# Shaping a minibinder against maltose O-acetyltransferase

How does a small protein cover a greasy surface that is edged with polar and charged groups? The helical site considered here, on bacterial maltose O-acetyltransferase, mixes aromatic and aliphatic side chains with hydroxyls and charges. Burying nonpolar surface is generally favorable, but the shapes must match, and polar groups that lose their water need new partners.

Target sequence: MSFVRRLAYEGVLYWANRVIAKTPSHALRLAFYRTILGIKIGKGAYILMDAWFDTKGGIEIGAHSVINQKCRLDGRGGITMGSNVSLSAEVTILTADHDIQSPSFAGREKPVVIGDRVFVGTRAMILPGVTLGEGAVVAAGALVTKDVAPYTIVAGVPAKPIGERSRDLTYTLDYGRLLW

The starting binder has 70 residues and meets the target with three helices: HKAMMKAFKAIIKKNRKDPEFRAQFKAMLAILKEVLKKGNIDNEEDREILKELVEVMEEAAKEMEAEEKQ

Modelled complex:
Amino acid sequence: MSFVRRLAYEGVLYWANRVIAKTPSHALRLAFYRTILGIKIGKGAYILMDAWFDTKGGIEIGAHSVINQKCRLDGRGGITMGSNVSLSAEVTILTADHDIQSPSFAGREKPVVIGDRVFVGTRAMILPGVTLGEGAVVAAGALVTKDVAPYTIVAGVPAKPIGERSRDLTYTLDYGRLLW
Amino acid sequence: HKAMMKAFKAIIKKNRKDPEFRAQFKAMLAILKEVLKKGNIDNEEDREILKELVEVMEEAAKEMEAEEKQ
């Protein structure tokens, strides 16, 4: 039944975003996100408190990646994130918007792809359809409207390249908090 | 596991008088029970955590029903 399915769907998001996200138990949060929201979460990845999800499913997070507090992940158009990615606090990833030139204000969805060892600074926003290449860095507060080449540092609104990152990156993220 | 659920119990207790929370609570408990019954949970640790979550929620549901009695 369409109404009952819609109520269940909305209920799942309500619980994920308003109850589970505020529960200081990382294991409980991940169990719910994997099982009830259908998010693919790799070994050793962490999703800290107060995350916000716009839909069920549509998100894959690679091994050892860390999603810091208060991030918003819009999986409607798909988010594919590699291993050892670090999203700092309050990062927003959008994968849906509207065609403002459409007479019907048509919705549209475009995936976001984030390569391995990408670092995204606090309060940055990634727009639909963007690919962040392996090792890319997004400075705090940046608005990323276009693809970022591997090992490239971007900053600003709209984000522009400001430098390159070392390609000699051998780290594995290990964020061992139990509550947050 | 039981210590892990203490914070969750506090969230339930804080919100359980809100009619919207109570309706969503019952719906979520039903969803969790169905998911566990179907056995489509690949990660065994996740299954154990969700079983414990359901147990806590069932206990809370009985308490909420007792409060509704007259």

All structures and outcomes below come from prediction rather than measurement, so real binding may differ. Each step alters the reference, meaning the best design so far, and is compared with it. Changes are always made in the binder.

## 1. Isoleucine in place of Asp46

With isoleucine in place of Asp46, the modelled interface deteriorates. In the starting design, this helix 3 aspartate lies against target Ala31 and forms a salt bridge with target Arg34. Isoleucine cannot pair with a charge, so losing the bridge is a plausible cause. The variant has no reliably predicted placement on the target, however, so its contacts cannot be read. Asp46 stays.

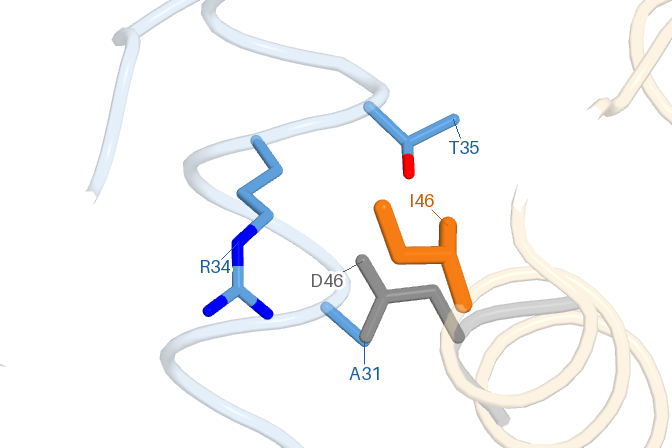
Isoleucine (orange) in place of Asp46 (gray), with the variant laid onto the earlier design's pose and target Ala31, Arg34 and Thr35 in blue. Each close-up shows one of several predicted models, with close polar atoms joined by dashes; the text counts only contacts that most of the models share.

## 2. Glutamate in place of Asp46, glycine in place of Met57

This step puts glutamate in place of Asp46 and glycine in place of Met57, and the modelled interface deteriorates. Again the binder cannot be positioned with confidence. Glutamate keeps the charge that pairs with target Arg34 but holds it farther out. Glycine removes the side chain that rests on target Trp15, and it tends to loosen helices. Either change to helix 3 could be responsible, and neither is kept.

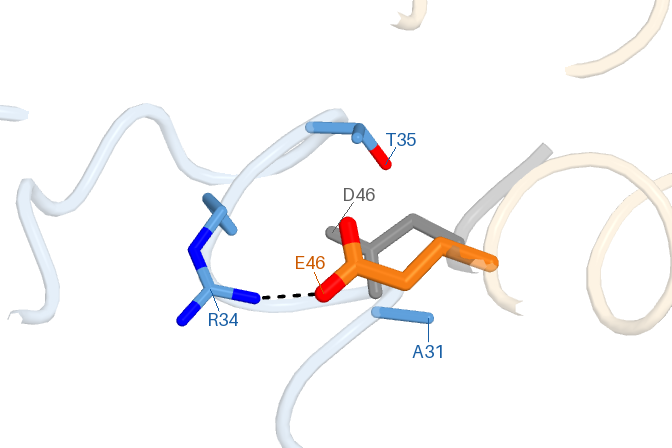
Glutamate in place of Asp46, shown with target Ala31, Arg34 and Thr35.

## 3. Lysine in place of Val35

Lysine in place of Val35 improves the modelled interface. From helix 2, valine touches only target Ile36, whereas lysine reaches target Thr35 as well. Lysine carries its charge at the end of a long hydrocarbon stem, which probably lets it cover both residues while its tip stays in water. Elsewhere, binder Met4 gains target Leu28 and binder Phe8 loses target Thr23. The Lys35 design becomes the reference.

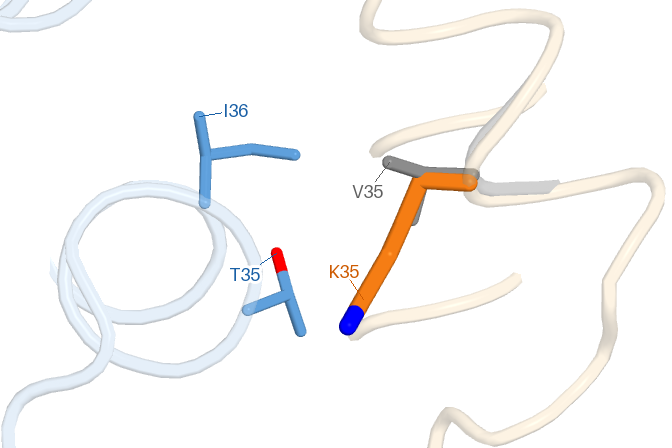
Lysine in place of Val35, beside target Thr35 and Ile36.

## 4. Glutamate in place of Met4

With glutamate in place of Met4, in helix 1, the modelled interface improves. Methionine lies against target Ser25 and Leu28. Glutamate keeps the serine contact and adds a hydrogen bond to it, while binder Met5 and Phe8 pick up the leucine. A carboxylate may suit this polar loop residue better than a thioether does. Glu4 is carried forward.

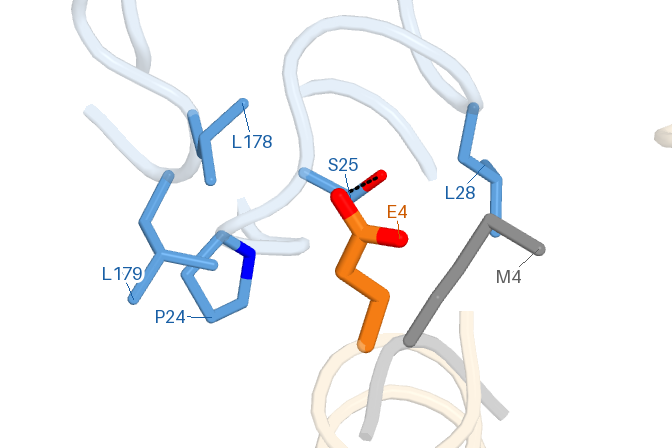
Glutamate in place of Met4, with target residues including Pro24, Ser25 and Leu28.

## 5. Tyrosine in place of Gln24, valine in place of Ala27

Tyrosine in place of Gln24 and valine in place of Ala27, both in helix 2, together improve the modelled interface. Glutamine touches target Tyr14 and makes a backbone hydrogen bond with target Trp15. Tyrosine spreads across target Leu7, Glu10, Gly11 and Tyr14 and hydrogen bonds to Glu10. The absence of a side chain at Gly11 plausibly leaves room for the ring.

Binder Ala27 has no consistent partner, but valine reaches target Leu7, and binder Leu53 also gains target Leu28. Both changes add contact, so the credit cannot be divided. Both enter the reference.

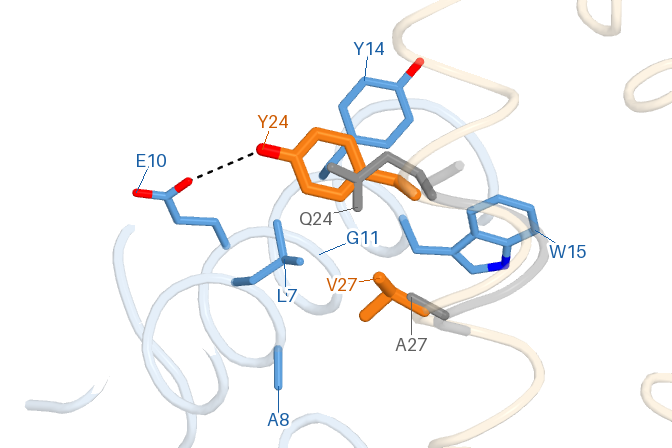
Tyrosine in place of Gln24 and valine in place of Ala27, with target Leu7, Ala8, Glu10, Gly11, Tyr14 and Trp15.

## 6. Phenylalanine in place of Met57

Phenylalanine in place of Met57 leaves the modelled interface essentially unchanged. Both side chains rest on target Trp15, and binder Phe8 gains a contact with target Ile20. An aromatic partner for the tryptophan seems to offer nothing here that methionine does not already supply. The reference keeps Met57.

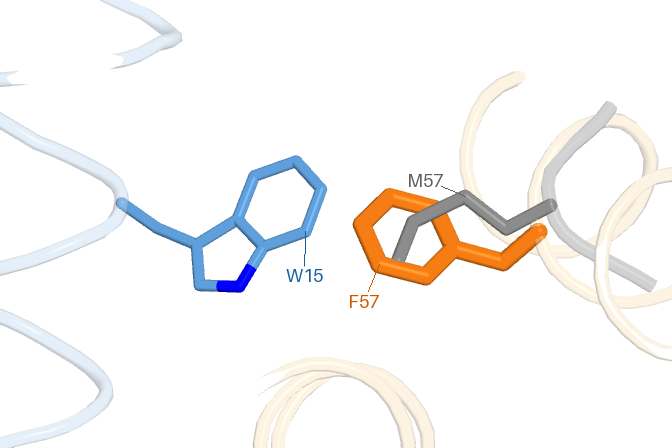
Phenylalanine in place of Met57, next to target Trp15.

## 7. Leucine in place of Tyr24, alanine in place of Lys35

With leucine in place of Tyr24 and alanine in place of Lys35, the modelled interface deteriorates sharply. Leucine retains only target Tyr14, giving up Leu7, Gly11 and the hydrogen-bonded Glu10. Alanine only grazes target Thr35 and Ile36.

The losses spread further: binder Glu20 leaves target Tyr14, binder Val27 leaves target Leu7, and binder Asp46 leaves target Thr35. Trimming two well-separated side chains on helix 2 probably loosens its fit, though the share of each change is unknown. Both are discarded.

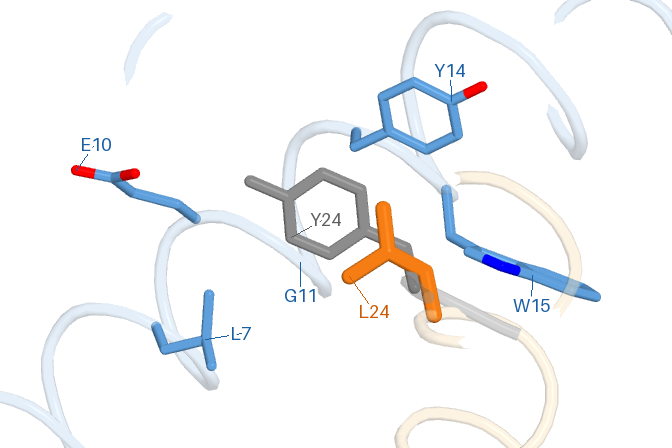
Leucine in place of Tyr24, with target Leu7, Glu10, Gly11, Tyr14 and Trp15.

## 8. Threonine in place of Ile49

Given threonine in place of Ile49, the modelled interface holds about level. This helix 3 isoleucine covers target Ala27, Leu28 and Ala31, and the smaller threonine keeps the latter two. Binder Phe21 also loses target Trp15, and binder Leu53 loses target Leu28. Threonine's similar branched shape may preserve enough of the fit, although the contacts do not explain why these losses cost so little. Ile49 is retained.

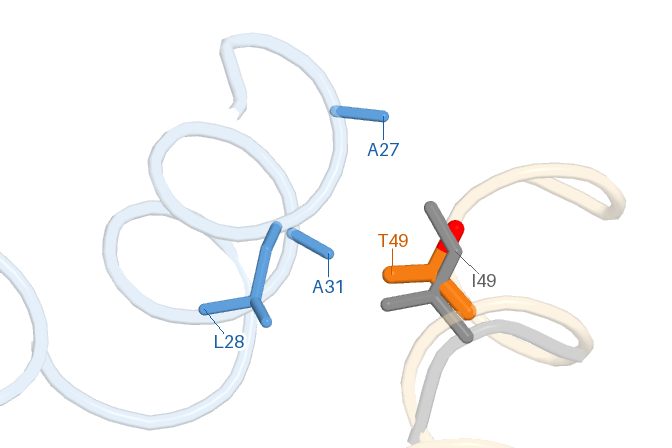
Threonine in place of Ile49, facing target Ala27, Leu28 and Ala31.

## 9. Aspartate in place of Lys35

Aspartate in place of Lys35 makes the modelled interface deteriorate. It touches target Ile36 but misses target Thr35, just as the original valine does. Since a short nonpolar residue and a short acidic one both trail lysine, reach is a likely explanation, though the positive charge may also matter. Lys35 remains.

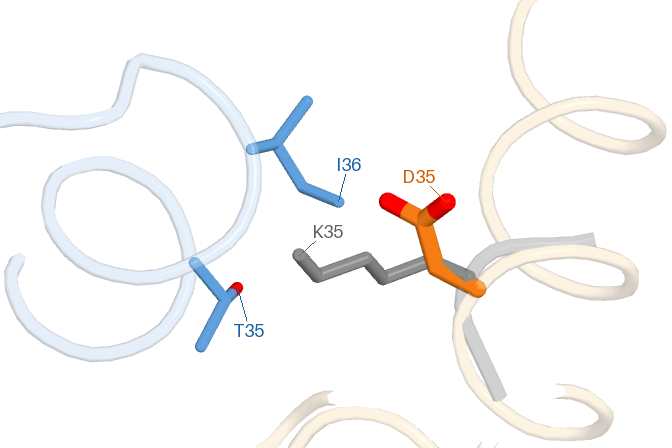
Aspartate in place of Lys35, beside target Thr35 and Ile36.

## 10. Valine in place of Phe25

When helix 2 carries valine in place of Phe25, the modelled interface deteriorates. Valine still touches target Trp15, as phenylalanine does. The losses appear next door, where binder Tyr24 parts from target Leu7 and Glu10, hydrogen bond included. The large ring may therefore help hold the helix where its neighbor can reach these partners. Phe25 is kept.

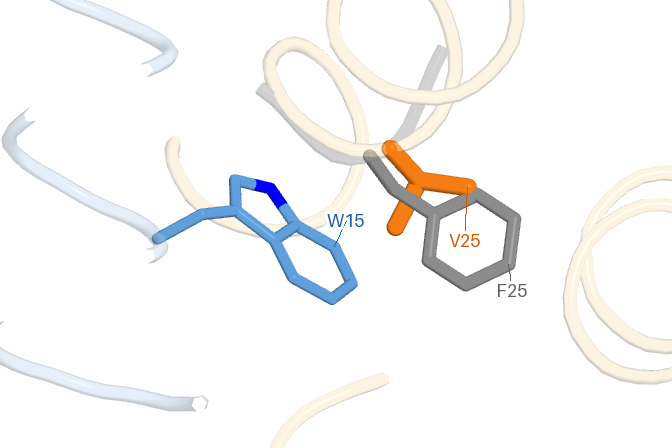
Valine in place of Phe25, shown with target Trp15.

## 11. Glycine in place of Glu52, glutamine in place of Met57

This step combines glycine in place of Glu52 with glutamine in place of Met57, and the modelled interface improves. The contacts of these helix 3 positions do not show why. Position 52 has no lasting contact with the target before or after, glutamine lies against target Trp15 as methionine does, and binder Tyr24 even loses target Leu7. Neither change is tested alone, so they pass into the reference as a pair.

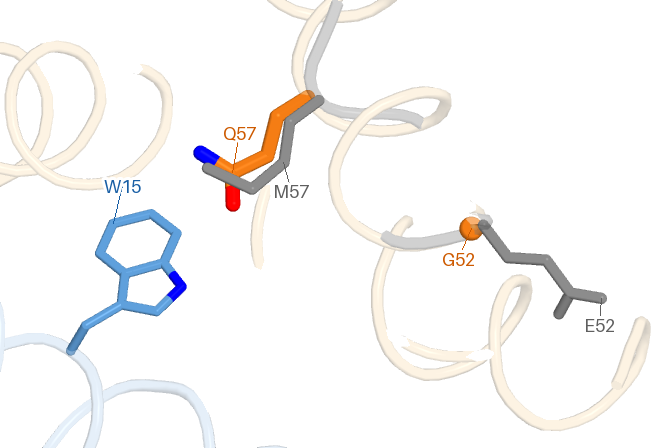
Glutamine in place of Met57 and glycine in place of Glu52, with target Trp15.

## 12. Tyrosine in place of Ile11

With tyrosine in place of Ile11, the modelled interface deteriorates. From helix 1, isoleucine sits among target Val19, Lys22 and Thr23. Tyrosine loses Thr23 but hydrogen bonds to the backbone of target Arg18, and binder Met5 gains target Leu28. The compact isoleucine may simply fit better, and a new hydrogen bond need not be a net gain when it replaces bonds to water. Ile11 stays.

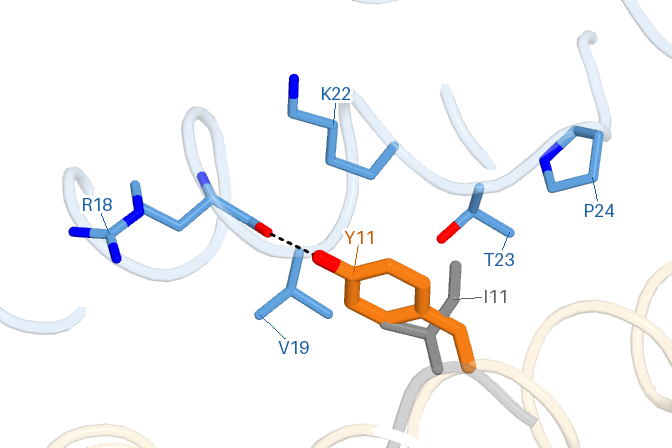
Tyrosine in place of Ile11, with target Arg18, Val19, Lys22, Thr23 and Pro24.

## 13. Phenylalanine in place of Leu50

Phenylalanine in place of Leu50 causes the modelled interface to deteriorate. Leucine, on helix 3, meets target Ala31 and Thr35. The ring keeps both and adds target Phe32 and Ile36, but binder Asp46 loses target Thr35. The extra bulk may disturb the fit one helical turn away, so touching more residues is not necessarily an advantage. The reference keeps Leu50.

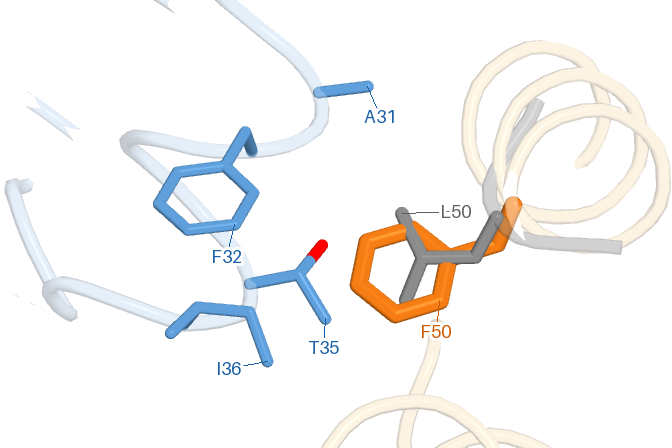
Phenylalanine in place of Leu50, with target Ala31, Phe32, Thr35 and Ile36.

## 14. Phenylalanine in place of Leu32

With phenylalanine in place of Leu32, on helix 2, the modelled interface stays much the same. Leucine touches target Ile36, and the ring extends to target Trp15 and Phe32 too. Binder Tyr24 gains target Leu7 and Trp15, and binder Met28 gains target Gly11. In exchange, binder Phe8, Ile31 and Leu50 lose target Val19, Val12 and Ala31, respectively. The gains and losses appear to cancel, and Leu32 remains.

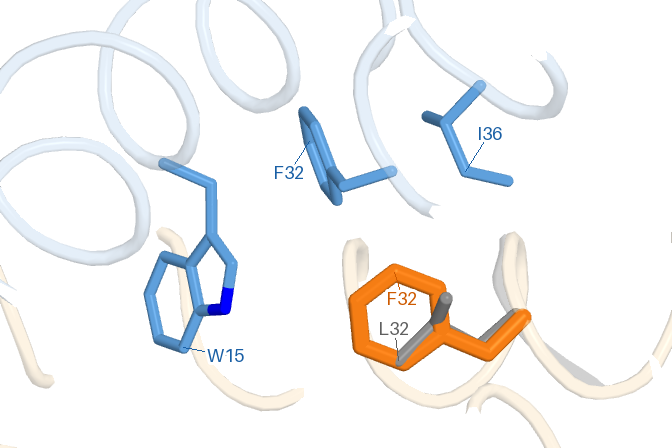
Phenylalanine in place of Leu32, with target Trp15, Phe32 and Ile36.

## 15. Isoleucine in place of Glu4, phenylalanine in place of Met28

Isoleucine in place of Glu4 comes with phenylalanine in place of Met28, and the modelled interface deteriorates severely. Isoleucine touches target Ser25 and Leu28, as glutamate does in the current reference. On helix 2, methionine spans target Val12, Trp15 and Phe32, while phenylalanine misses Val12. Binder Lys35 gains a hydrogen bond to the backbone of target Thr35.

A rigid ring may fit poorly where flexible methionine adapts, or the charge at position 4 may matter. These modest contact shifts do not account for so large an effect, and neither change is kept.

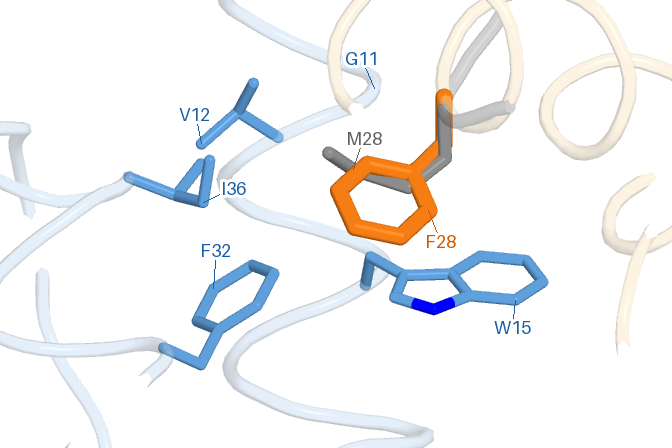
Phenylalanine in place of Met28, with target Gly11, Val12, Trp15, Phe32 and Ile36.

## The resulting design

The best design overall is the one from step 11: HKAEMKAFKAIIKKNRKDPEFRAYFKVMLAILKEKLKKGNIDNEEDREILKGLVEVQEEAAKEMEAEEKQ

It differs from the start by Glu4, Tyr24, Val27, Lys35, Gly52 and Gln57. Its modelled interface improves greatly on the original and is predicted with confidence.

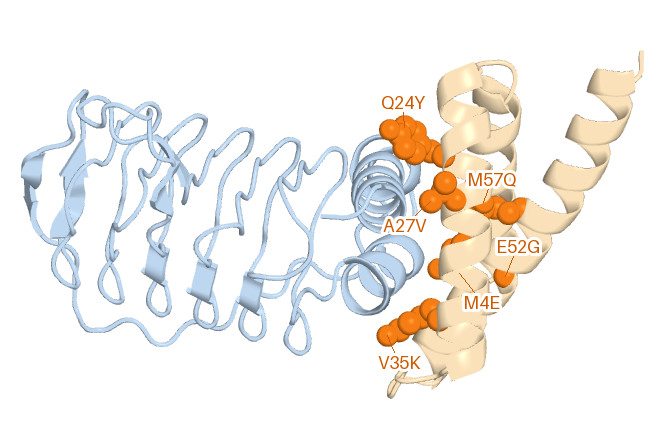
The whole final complex, with the target pale blue, the binder pale orange and the side chains that differ from the start as orange spheres.

## What this target wants from a binder

The predictions favor a nonpolar core around target Trp15, formed by binder Phe8, Phe21, Phe25 and Met28, with Gln57 alongside. Position 25 does better with a large ring than with valine. Around this core they favor aliphatic side chains: binder Ile11 against target Val19, Lys22 and Thr23, and binder Leu50 against target Ala31 and Thr35.

At the edges, the predictions favor side chains that combine packing with a polar end. Binder Tyr24, accompanied by Val27, covers the target helix from Leu7 to Tyr14 and hydrogen bonds to its Glu10. Binder Lys35 reaches across target Thr35 and Ile36, and binder Asp46 pairs with target Arg34. Binder Glu4 is preferred to methionine beside target Ser25, although its hydrogen bond is absent from the final model.

The changes to avoid, by these predictions, are a nonpolar replacement for Asp46, a short side chain at 25 or 35, and an aromatic ring at 11 or 50. Leucine at 24 and phenylalanine at 28 are suspect, but each is seen only alongside another change. Binder positions 32, 49 and 57 appear more tolerant. Throughout, the predictions favor a side chain that fits its surroundings over one that merely touches more of the target.